Our target is the protein component of ribonuclease P from Microbacteriaceae, part of the enzyme that matures the 5′ end of transfer RNA. The site spans a helix carrying Arg63 to Asp74, a loop from Gln75 to Pro78, and another helix carrying Trp95 to Met107.

Here is the target: MLTRANRIIAGSDYRRVSRRGRRTAGKFAVVSVVSPSTAGVPRFGFIITRKIGGAVVRNRVRRRMKAIARSLVDQGMPARDVVVRALPAAVSADWASLHHEIEAAAMGSMK

And here is the starting antibody Fv: VH: EVQLVQSGAEVKKPGASVKVSCKASGYTFTDYQISWVRQAPGQRLEWMGYINLLWNKPKYNEKFTGRVTITRDTSASTAYMELSSLRSEDTAVYYCARRYLAISSPSSSLEDYWGQGTLVTVSS VL: DIQMTQSPSSLSASVGDRVTITCRASQDIAEMVNWYQQKPGKAPKLLLYYSENLESGVPSRFSGSGSGTDYTLTISSLQPEDFATYFCQQKLGAPRTFGGGTKVEIK

Backbone model:
Amino acid sequence: MLTRANRIIAGSDYRRVSRRGRRTAGKFAVVSVVSPSTAGVPRFGFIITRKIGGAVVRNRVRRRMKAIARSLVDQGMPARDVVVRALPAAVSADWASLHHEIEAAAMGSMK
Amino acid sequence: EVQLVQSGAEVKKPGASVKVSCKASGYTFTDYQISWVRQAPGQRLEWMGYINLLWNKPKYNEKFTGRVTITRDTSASTAYMELSSLRSEDTAVYYCARRYLAISSPSSSLEDYWGQGTLVTVSS
Amino acid sequence: DIQMTQSPSSLSASVGDRVTITCRASQDIAEMVNWYQQKPGKAPKLLLYYSENLESGVPSRFSGSGSGTDYTLTISSLQPEDFATYFCQQKLGAPRTFGGGTKVEIK
Repeated sequence: MLTRANRIIAGSDYRRVSRRGRRTAGKFAVVSVVSPSTAGVPRFGFIITRKIGGAVVRNRVRRRMKAIARSLVDQGMPARDVVVRALPAAVSADWASLHHEIEAAAMGSMK
Repeated sequence: EVQLVQSGAEVKKPGASVKVSCKASGYTFTDYQISWVRQAPGQRLEWMGYINLLWNKPKYNEKFTGRVTITRDTSASTAYMELSSLRSEDTAVYYCARRYLAISSPSSSLEDYWGQGTLVTVSS
Repeated sequence: DIQMTQSPSSLSASVGDRVTITCRASQDIAEMVNWYQQKPGKAPKLLLYYSENLESGVPSRFSGSGSGTDYTLTISSLQPEDFATYFCQQKLGAPRTFGGGTKVEIK
């Protein structure tokens, strides 16, 4: 799955990216992006609250989003800090649509 | 109709290089990546790498480090794979395949269209 | 590298039989697996993506399932045109790796 080097860990980094990042609100997620990453490598953070559902549901959504993030990192995405906030619709999203939305937001132009 | 048409079969000697072309038609070339995959006789498919369209930056399987170069010519809608320092174990059918990367498009395409394959035979 | 172990390596079956092919990943791949059909002398053709999603134009007798490390492709009623080799491929990480293939022969 996504390695520790490619994860946003610090709460201060989560807040910085969420507040200052370019935001894309999609059907399944709100994606915030800061470029370049302060770590010099791509990093992802995930915000999946109890509004999404119980622990089992949240873990399933998190697992899918982490897998998408790993795929993007392994594609050679630029060094960006990306925070993905799950919306309730993510629970029932099909994989292709979820992947497409997050990929488009994370890898799009910063202009 | 989506098509990926590859250059013809090649016979090479050990130590030579080969450059296989993959001409795309039926879609917007820059909306997709092109991956390269090979299959030696009786062997499993083996991913070689692709070129990242957003940053025009290749990503290679480390097995081929230093020997493979993947490029594209956007004006010709053509991708290329060059393999150098050929060995007899490089005898294989080489395929190009496209992968969806629609940053500006709502279309959902899959890593589903493949070229017809190019047989490269390396013999002394 | 994520290894994909596919079984069986070959099988023979009659028209109408139910066929099951399995792939096991060396780690959790979160359903990021595709299945391909390859006929002799031809390029692979996508059948299923993200484990269970049927590609457009692929007959409904093909289905996929699985999670974590274990995945299956099922052909519910084998047809003469299903003579081919079938491959799984993981899409989670680079290098994108394939299973060894399963050759299906129709008696």

Numbering runs sequentially along each chain. Antibody residues are marked VH or VL, and unmarked residues belong to the target. Every structure and every effect on binding comes from a computational model, with nothing measured.

## Design 1

We begin with VH Arg99→Leu + VH Ile103→Gln + VL Tyr50→Trp, which is predicted to bind far more weakly than the start. Originally, VL Tyr50 in CDR-L2 lies against Trp95, Ala96 and His99 and hydrogen-bonds to His99. In CDR-H3, VH Ile103 rests on Met107 and VH Arg99 grazes Gln75. Tryptophan lacks the hydroxyl and glutamine is more polar than isoleucine, but no reliable complex emerges to test either explanation.

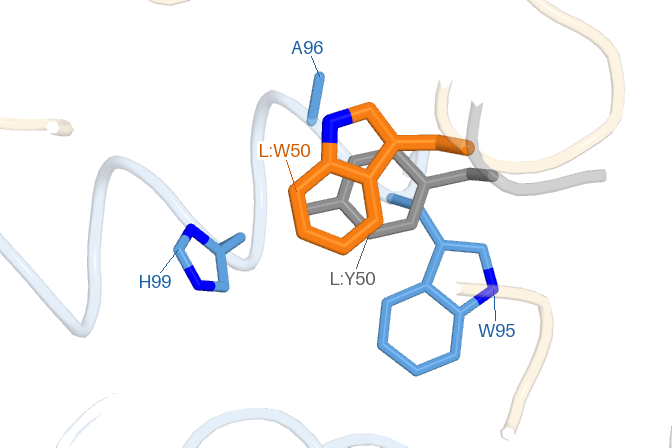
VL Tyr50→Trp beside Trp95, Ala96 and His99, with the old side chain gray, the new one orange and target residues blue. Each close-up shows one of several predicted models, with close polar atoms joined by dashes; the description keeps to bonds found in a majority of the models.

## Design 2

VH Tyr50→Ile + VH Leu101→Tyr + VL Glu31→Leu underperforms the start in silico. VH Tyr101 gains contact with Glu103 and Met107. However, VH Ile50 keeps only the packing on Gln75, without the hydrogen bond to its backbone, and VL Leu31 trades a salt bridge with Arg63 for contact with Trp95. The added packing may not repay the lost polar interactions.

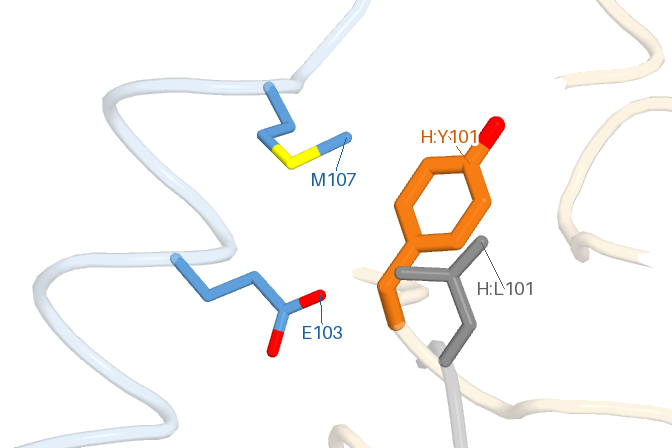
VH Leu101→Tyr with Glu103 and Met107.

## Design 3

Next, VH Trp55→Met + VH Leu101→Tyr + VL Tyr50→His is expected to reduce affinity sharply. The substitutions remove the indole resting on Met107, enlarge a residue near Glu103, and shorten the ring that reaches His99. The model cannot place this antibody with confidence, so the cause stays open.

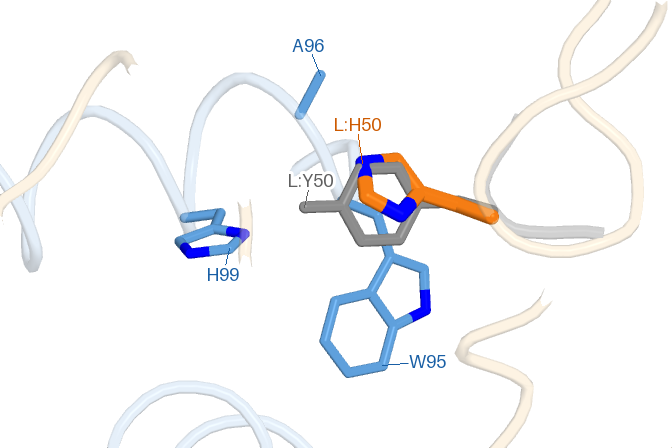
VL Tyr50→His near Trp95, Ala96 and His99, with the variant laid onto the earlier design's pose.

## Design 4

VL Met32→Tyr, on its own, is computed to be highly unfavorable. The methionine, in CDR-L1, sits against Ala67 and Trp95, where the helices meet. With tyrosine there is no dependable pose, which suggests that a flexible side chain suits this spot better than a broad, rigid ring.

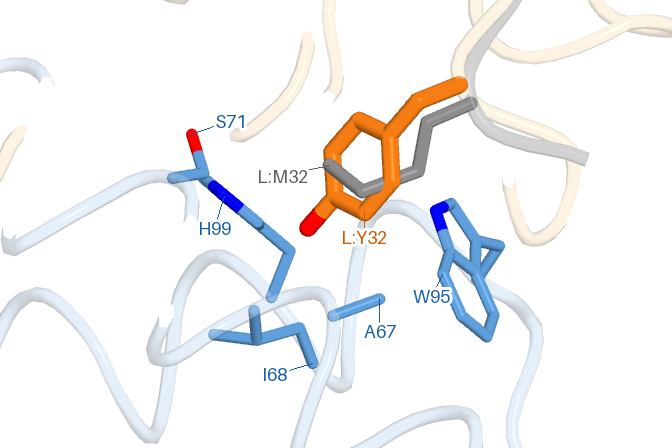
VL Met32→Tyr among Ala67, Ile68, Ser71, Trp95 and His99.

## Design 5

With VH Gln33→Ile, predicted binding is essentially unchanged. The CDR-H1 glutamine only brushes Gln75, whereas isoleucine packs against it, and VL Glu31 gains a hydrogen bond to Trp95. The extra contacts bring no evident benefit, and the start remains the best design so far.

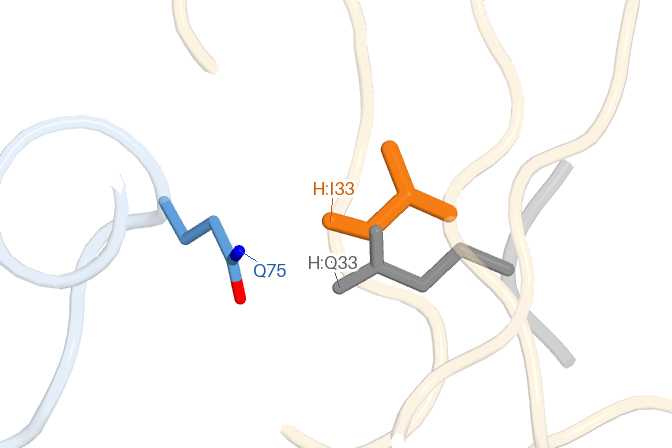
VH Gln33→Ile next to Gln75.

## Design 6

VH Tyr50→Met + VH Trp55→Tyr + VH Ser107→Pro is predicted to bind more tightly. Where tryptophan simply lay on Met107, VH Tyr55 in CDR-H2 packs against Pro78 and hydrogen-bonds to Arg80 and the backbones of Met107 and Gly108. A ring with a polar tip plausibly suits this helix end. VH Met50 keeps contact with Gln75 but loses the hydrogen bond, and VH Pro107 settles onto His100, which serine only grazed. We cannot divide the credit, and all three carry forward in the best design so far.

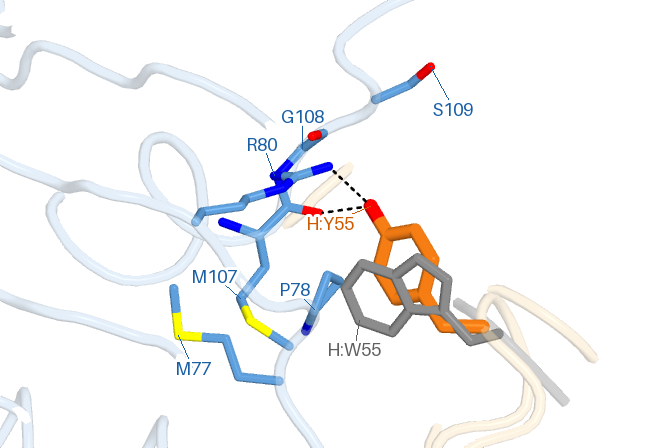
VH Trp55→Tyr with Met77, Pro78, Arg80, Met107, Gly108 and Ser109.

## Design 7

Against design 6, VH Tyr100→Glu + VL Asp28→Tyr + VL Leu92→Met is predicted to impair binding severely. VL Tyr28 packs and hydrogen-bonds with Arg63 but cannot pair with its charge as aspartate did, and the VL Glu31 salt bridge disappears too. VL Met92 keeps Ala67 and Arg70 but loses Met1, while VH Glu100 gives up a faint contact with His100. Leaving Arg63 without its acidic partners is a likely contributor.

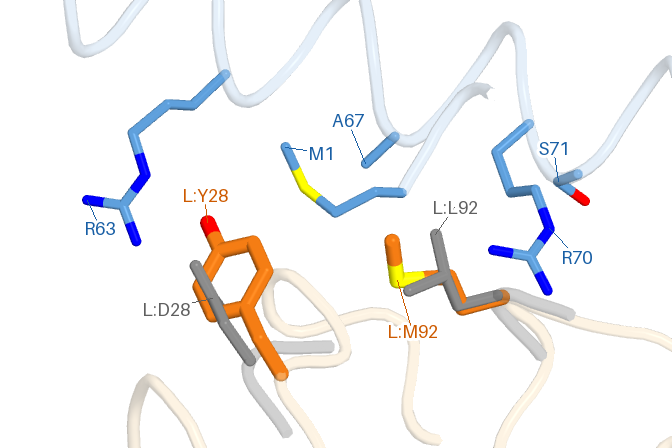
VL Leu92→Met and VL Asp28→Tyr with Met1, Arg63, Ala67, Arg70 and Ser71.

## Design 8

The single substitution VL Ala30→Phe is expected to reduce affinity. Alanine rests on Trp95, and phenylalanine extends that contact to Met1, Arg63 and Ala67. Yet VL Glu31 loses its salt bridge to Arg63, and VL Leu92 loses Met1. The larger side chain seems to gain its contacts at its neighbors' expense.

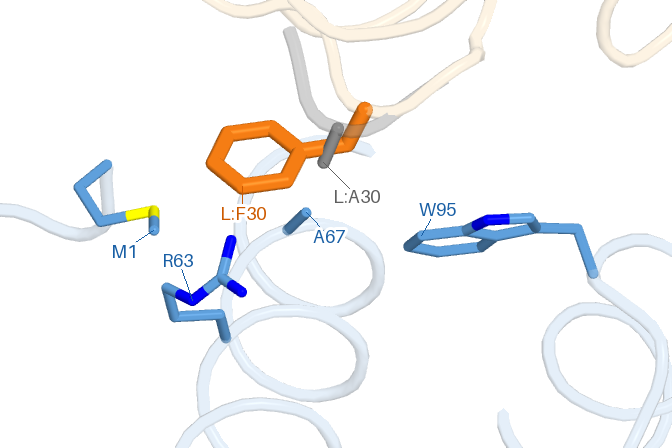
VL Ala30→Phe among Met1, Arg63, Ala67 and Trp95.

## Design 9

VL Arg96→Asn outperforms design 6 in silico. This CDR-L3 arginine hydrogen-bonded to the side chain and backbone of Ser71, while asparagine makes no lasting target contact. Elsewhere, VL Lys91 loses its backbone hydrogen bond to Ser71, but VH Asn52 now bonds to the Gln75 backbone and packs on Gly76. Perhaps removing a long, charged side chain lets CDR-H2 seat better on that loop. This becomes the best design so far.

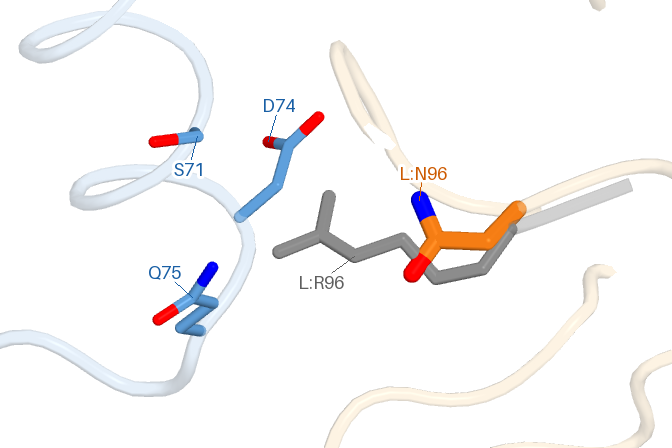
VL Arg96→Asn near Ser71, Asp74 and Gln75.

## Design 10

Built on design 9, VH Ile103→Phe + VL Glu31→Phe + VL Met32→Tyr is computed to be very unfavorable. VL Tyr32 reaches beyond Ala67 to Ile68, Ser71, Trp95 and His99, and VH Phe103 moves from light contacts along the helix to Gly108. Meanwhile, VL Phe31 exchanges the Arg63 salt bridge for Trp95, and the hydrogen bonds from VH Asn52 to Gln75 and VL Leu92 to Ser71 vanish. Together with design 4, this suggests that the tyrosine disturbs the fit, however much it touches.

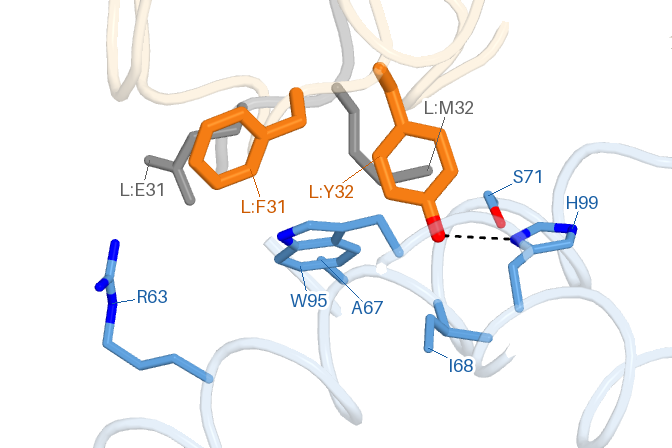
VL Met32→Tyr and VL Glu31→Phe with Arg63, Ala67, Ile68, Ser71, Trp95 and His99.

## Design 11

VH Tyr55→Glu + VH Ser105→Ala + VL Gly93→Leu is predicted to bind much more weakly. VH Glu55 only skims Pro78 and keeps none of tyrosine's hydrogen bonds, while VH Asn52 and VH Lys57 lose contacts along the adjoining loop. VH Ala105 drops the backbone hydrogen bond to His100, and VL Leu93 adds packing on Arg70. An acid is apparently no replacement for the ring, even with Arg80 nearby.

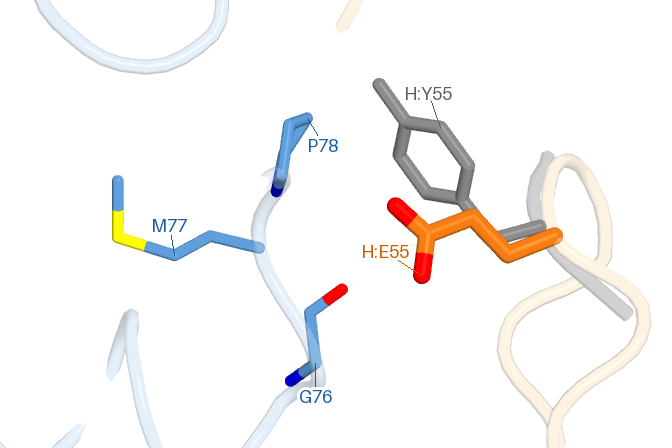
VH Tyr55→Glu with Gly76, Met77 and Pro78, the old binder laid onto the new pose.

## Design 12

VH Met50→Tyr + VH Leu101→Phe + VL Gly93→Ser underperforms by a wide margin in silico. The restored VH Tyr50 hydrogen-bonds to the Asp74 and Gln75 backbones, VL Ser93 bonds to Arg70, and VH Phe101 leaves His99 for Glu103 and Met107. Against these gains, VH Asn52 loses Gly76, and the hydrogen bonds from VH Lys57 to Met77 and VL Leu92 to Ser71 break. The antibody may have shifted away from a better fit.

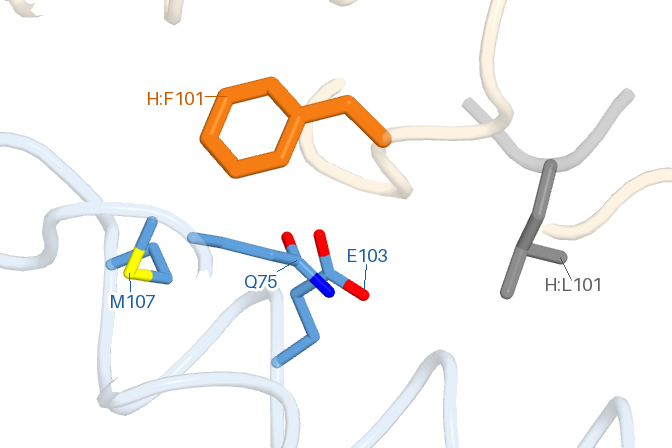
VH Leu101→Phe with Gln75, Glu103 and Met107, the old binder laid onto the new pose.

## Design 13

For VH Ser105→Tyr + VL Glu31→Met + VL Tyr50→Val, we expect greatly reduced affinity. These substitutions add bulk beside His100, remove an acidic partner of Arg63, and take away the ring lying on Trp95, Ala96 and His99. No trustworthy pose results, and any of them could be responsible.

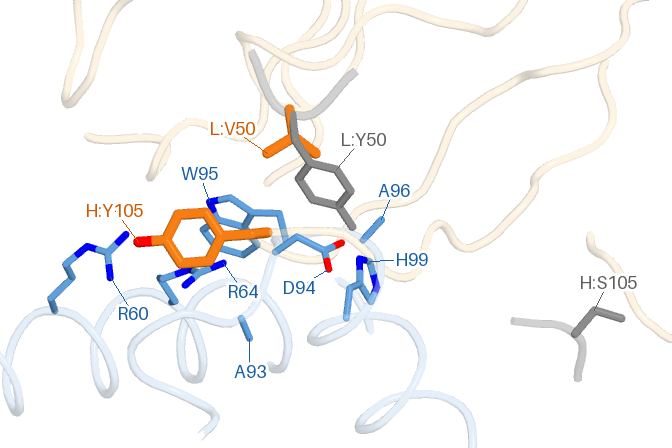
VH Ser105→Tyr and VL Tyr50→Val with Arg60, Arg64, Ala93, Asp94, Trp95, Ala96 and His99, the variant laid onto the earlier design's pose.

## Design 14

VH Ser105→Val is computed to be about neutral and is not kept. Serine's backbone hydrogen bond to His100 gives way to a glancing contact. VH Lys57 loses its bond to Met77, and VH Ala102 gains packing on Glu103. The lost hydrogen bonds appear dispensable, or at least replaceable.

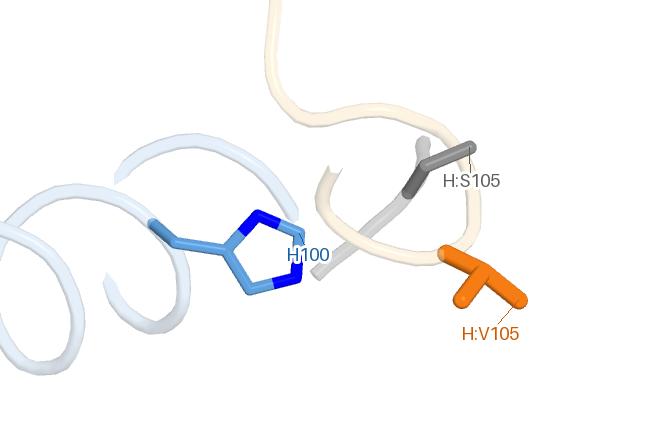
VH Ser105→Val beside His100.

## Design 15

VH Tyr55→Leu + VH Lys57→Met + VL Ala30→Leu is predicted to impair binding substantially. VH Leu55 packs on Met77 and Pro78 but has no hydroxyl for tyrosine's hydrogen bonds. VH Met57 keeps Gly76 and loses the bond to Met77. VL Leu30 presses on Arg63 and Trp95, and as in design 8, the VL Glu31 salt bridge disappears. Hydrophobic contact again seems a poor trade for these polar interactions.

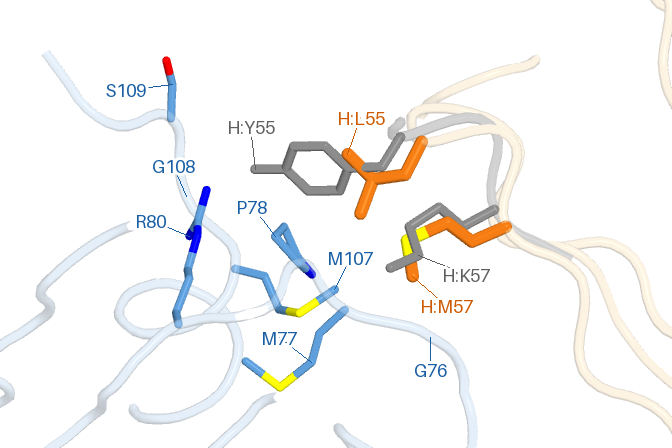
VH Tyr55→Leu and VH Lys57→Met with Gly76, Met77, Pro78, Arg80, Met107, Gly108 and Ser109.

## What the target wants

The best design overall is design 9, carrying VH Tyr50→Met + VH Trp55→Tyr + VH Ser107→Pro + VL Arg96→Asn. Its modelled interface is confident, and it is predicted to bind far more tightly than the start.

Its sequence is: VH: EVQLVQSGAEVKKPGASVKVSCKASGYTFTDYQISWVRQAPGQRLEWMGMINLLYNKPKYNEKFTGRVTITRDTSASTAYMELSSLRSEDTAVYYCARRYLAISSPPSSLEDYWGQGTLVTVSS VL: DIQMTQSPSSLSASVGDRVTITCRASQDIAEMVNWYQQKPGKAPKLLLYYSENLESGVPSRFSGSGSGTDYTLTISSLQPEDFATYFCQQKLGAPNTFGGGTKVEIK

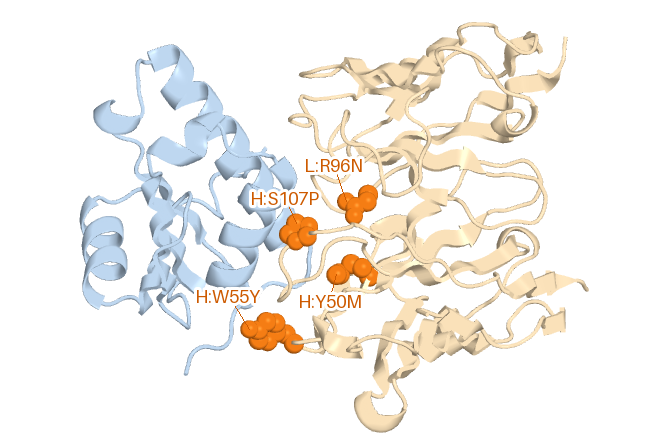
The whole final complex, with the target pale blue, the binder pale orange and side chains that differ from the start as orange spheres.

On the light chain, the predictions favor acids at VL 28 and 31 facing Arg63, a small residue at VL 30, and flexible methionine at VL 32 against Ala67. They favor keeping VL Tyr50 on Trp95, Ala96 and His99, though it was never changed alone. VL Leu92 and VL Ala94 hold the helix from Ala67 to Asp74, and at VL 96 asparagine is preferred to arginine.

On the heavy chain, they favor tyrosine at VH 55, bonding to Arg80 and the helix end, together with methionine at VH 50 on Gln75 and proline at VH 107 on His100. VH Asn52 and VH Lys57 line the target's loop, and VH Arg99 pairs with Glu103. VH 33 tolerates isoleucine, and VH 105 tolerates valine.

The predictions argue against bulky side chains at VL 30 and 32, against giving up the salt bridges to Arg63 and, less directly, against aromatic rings at VH 101. Extra contact is a poor guide on this surface when it displaces the interactions around it.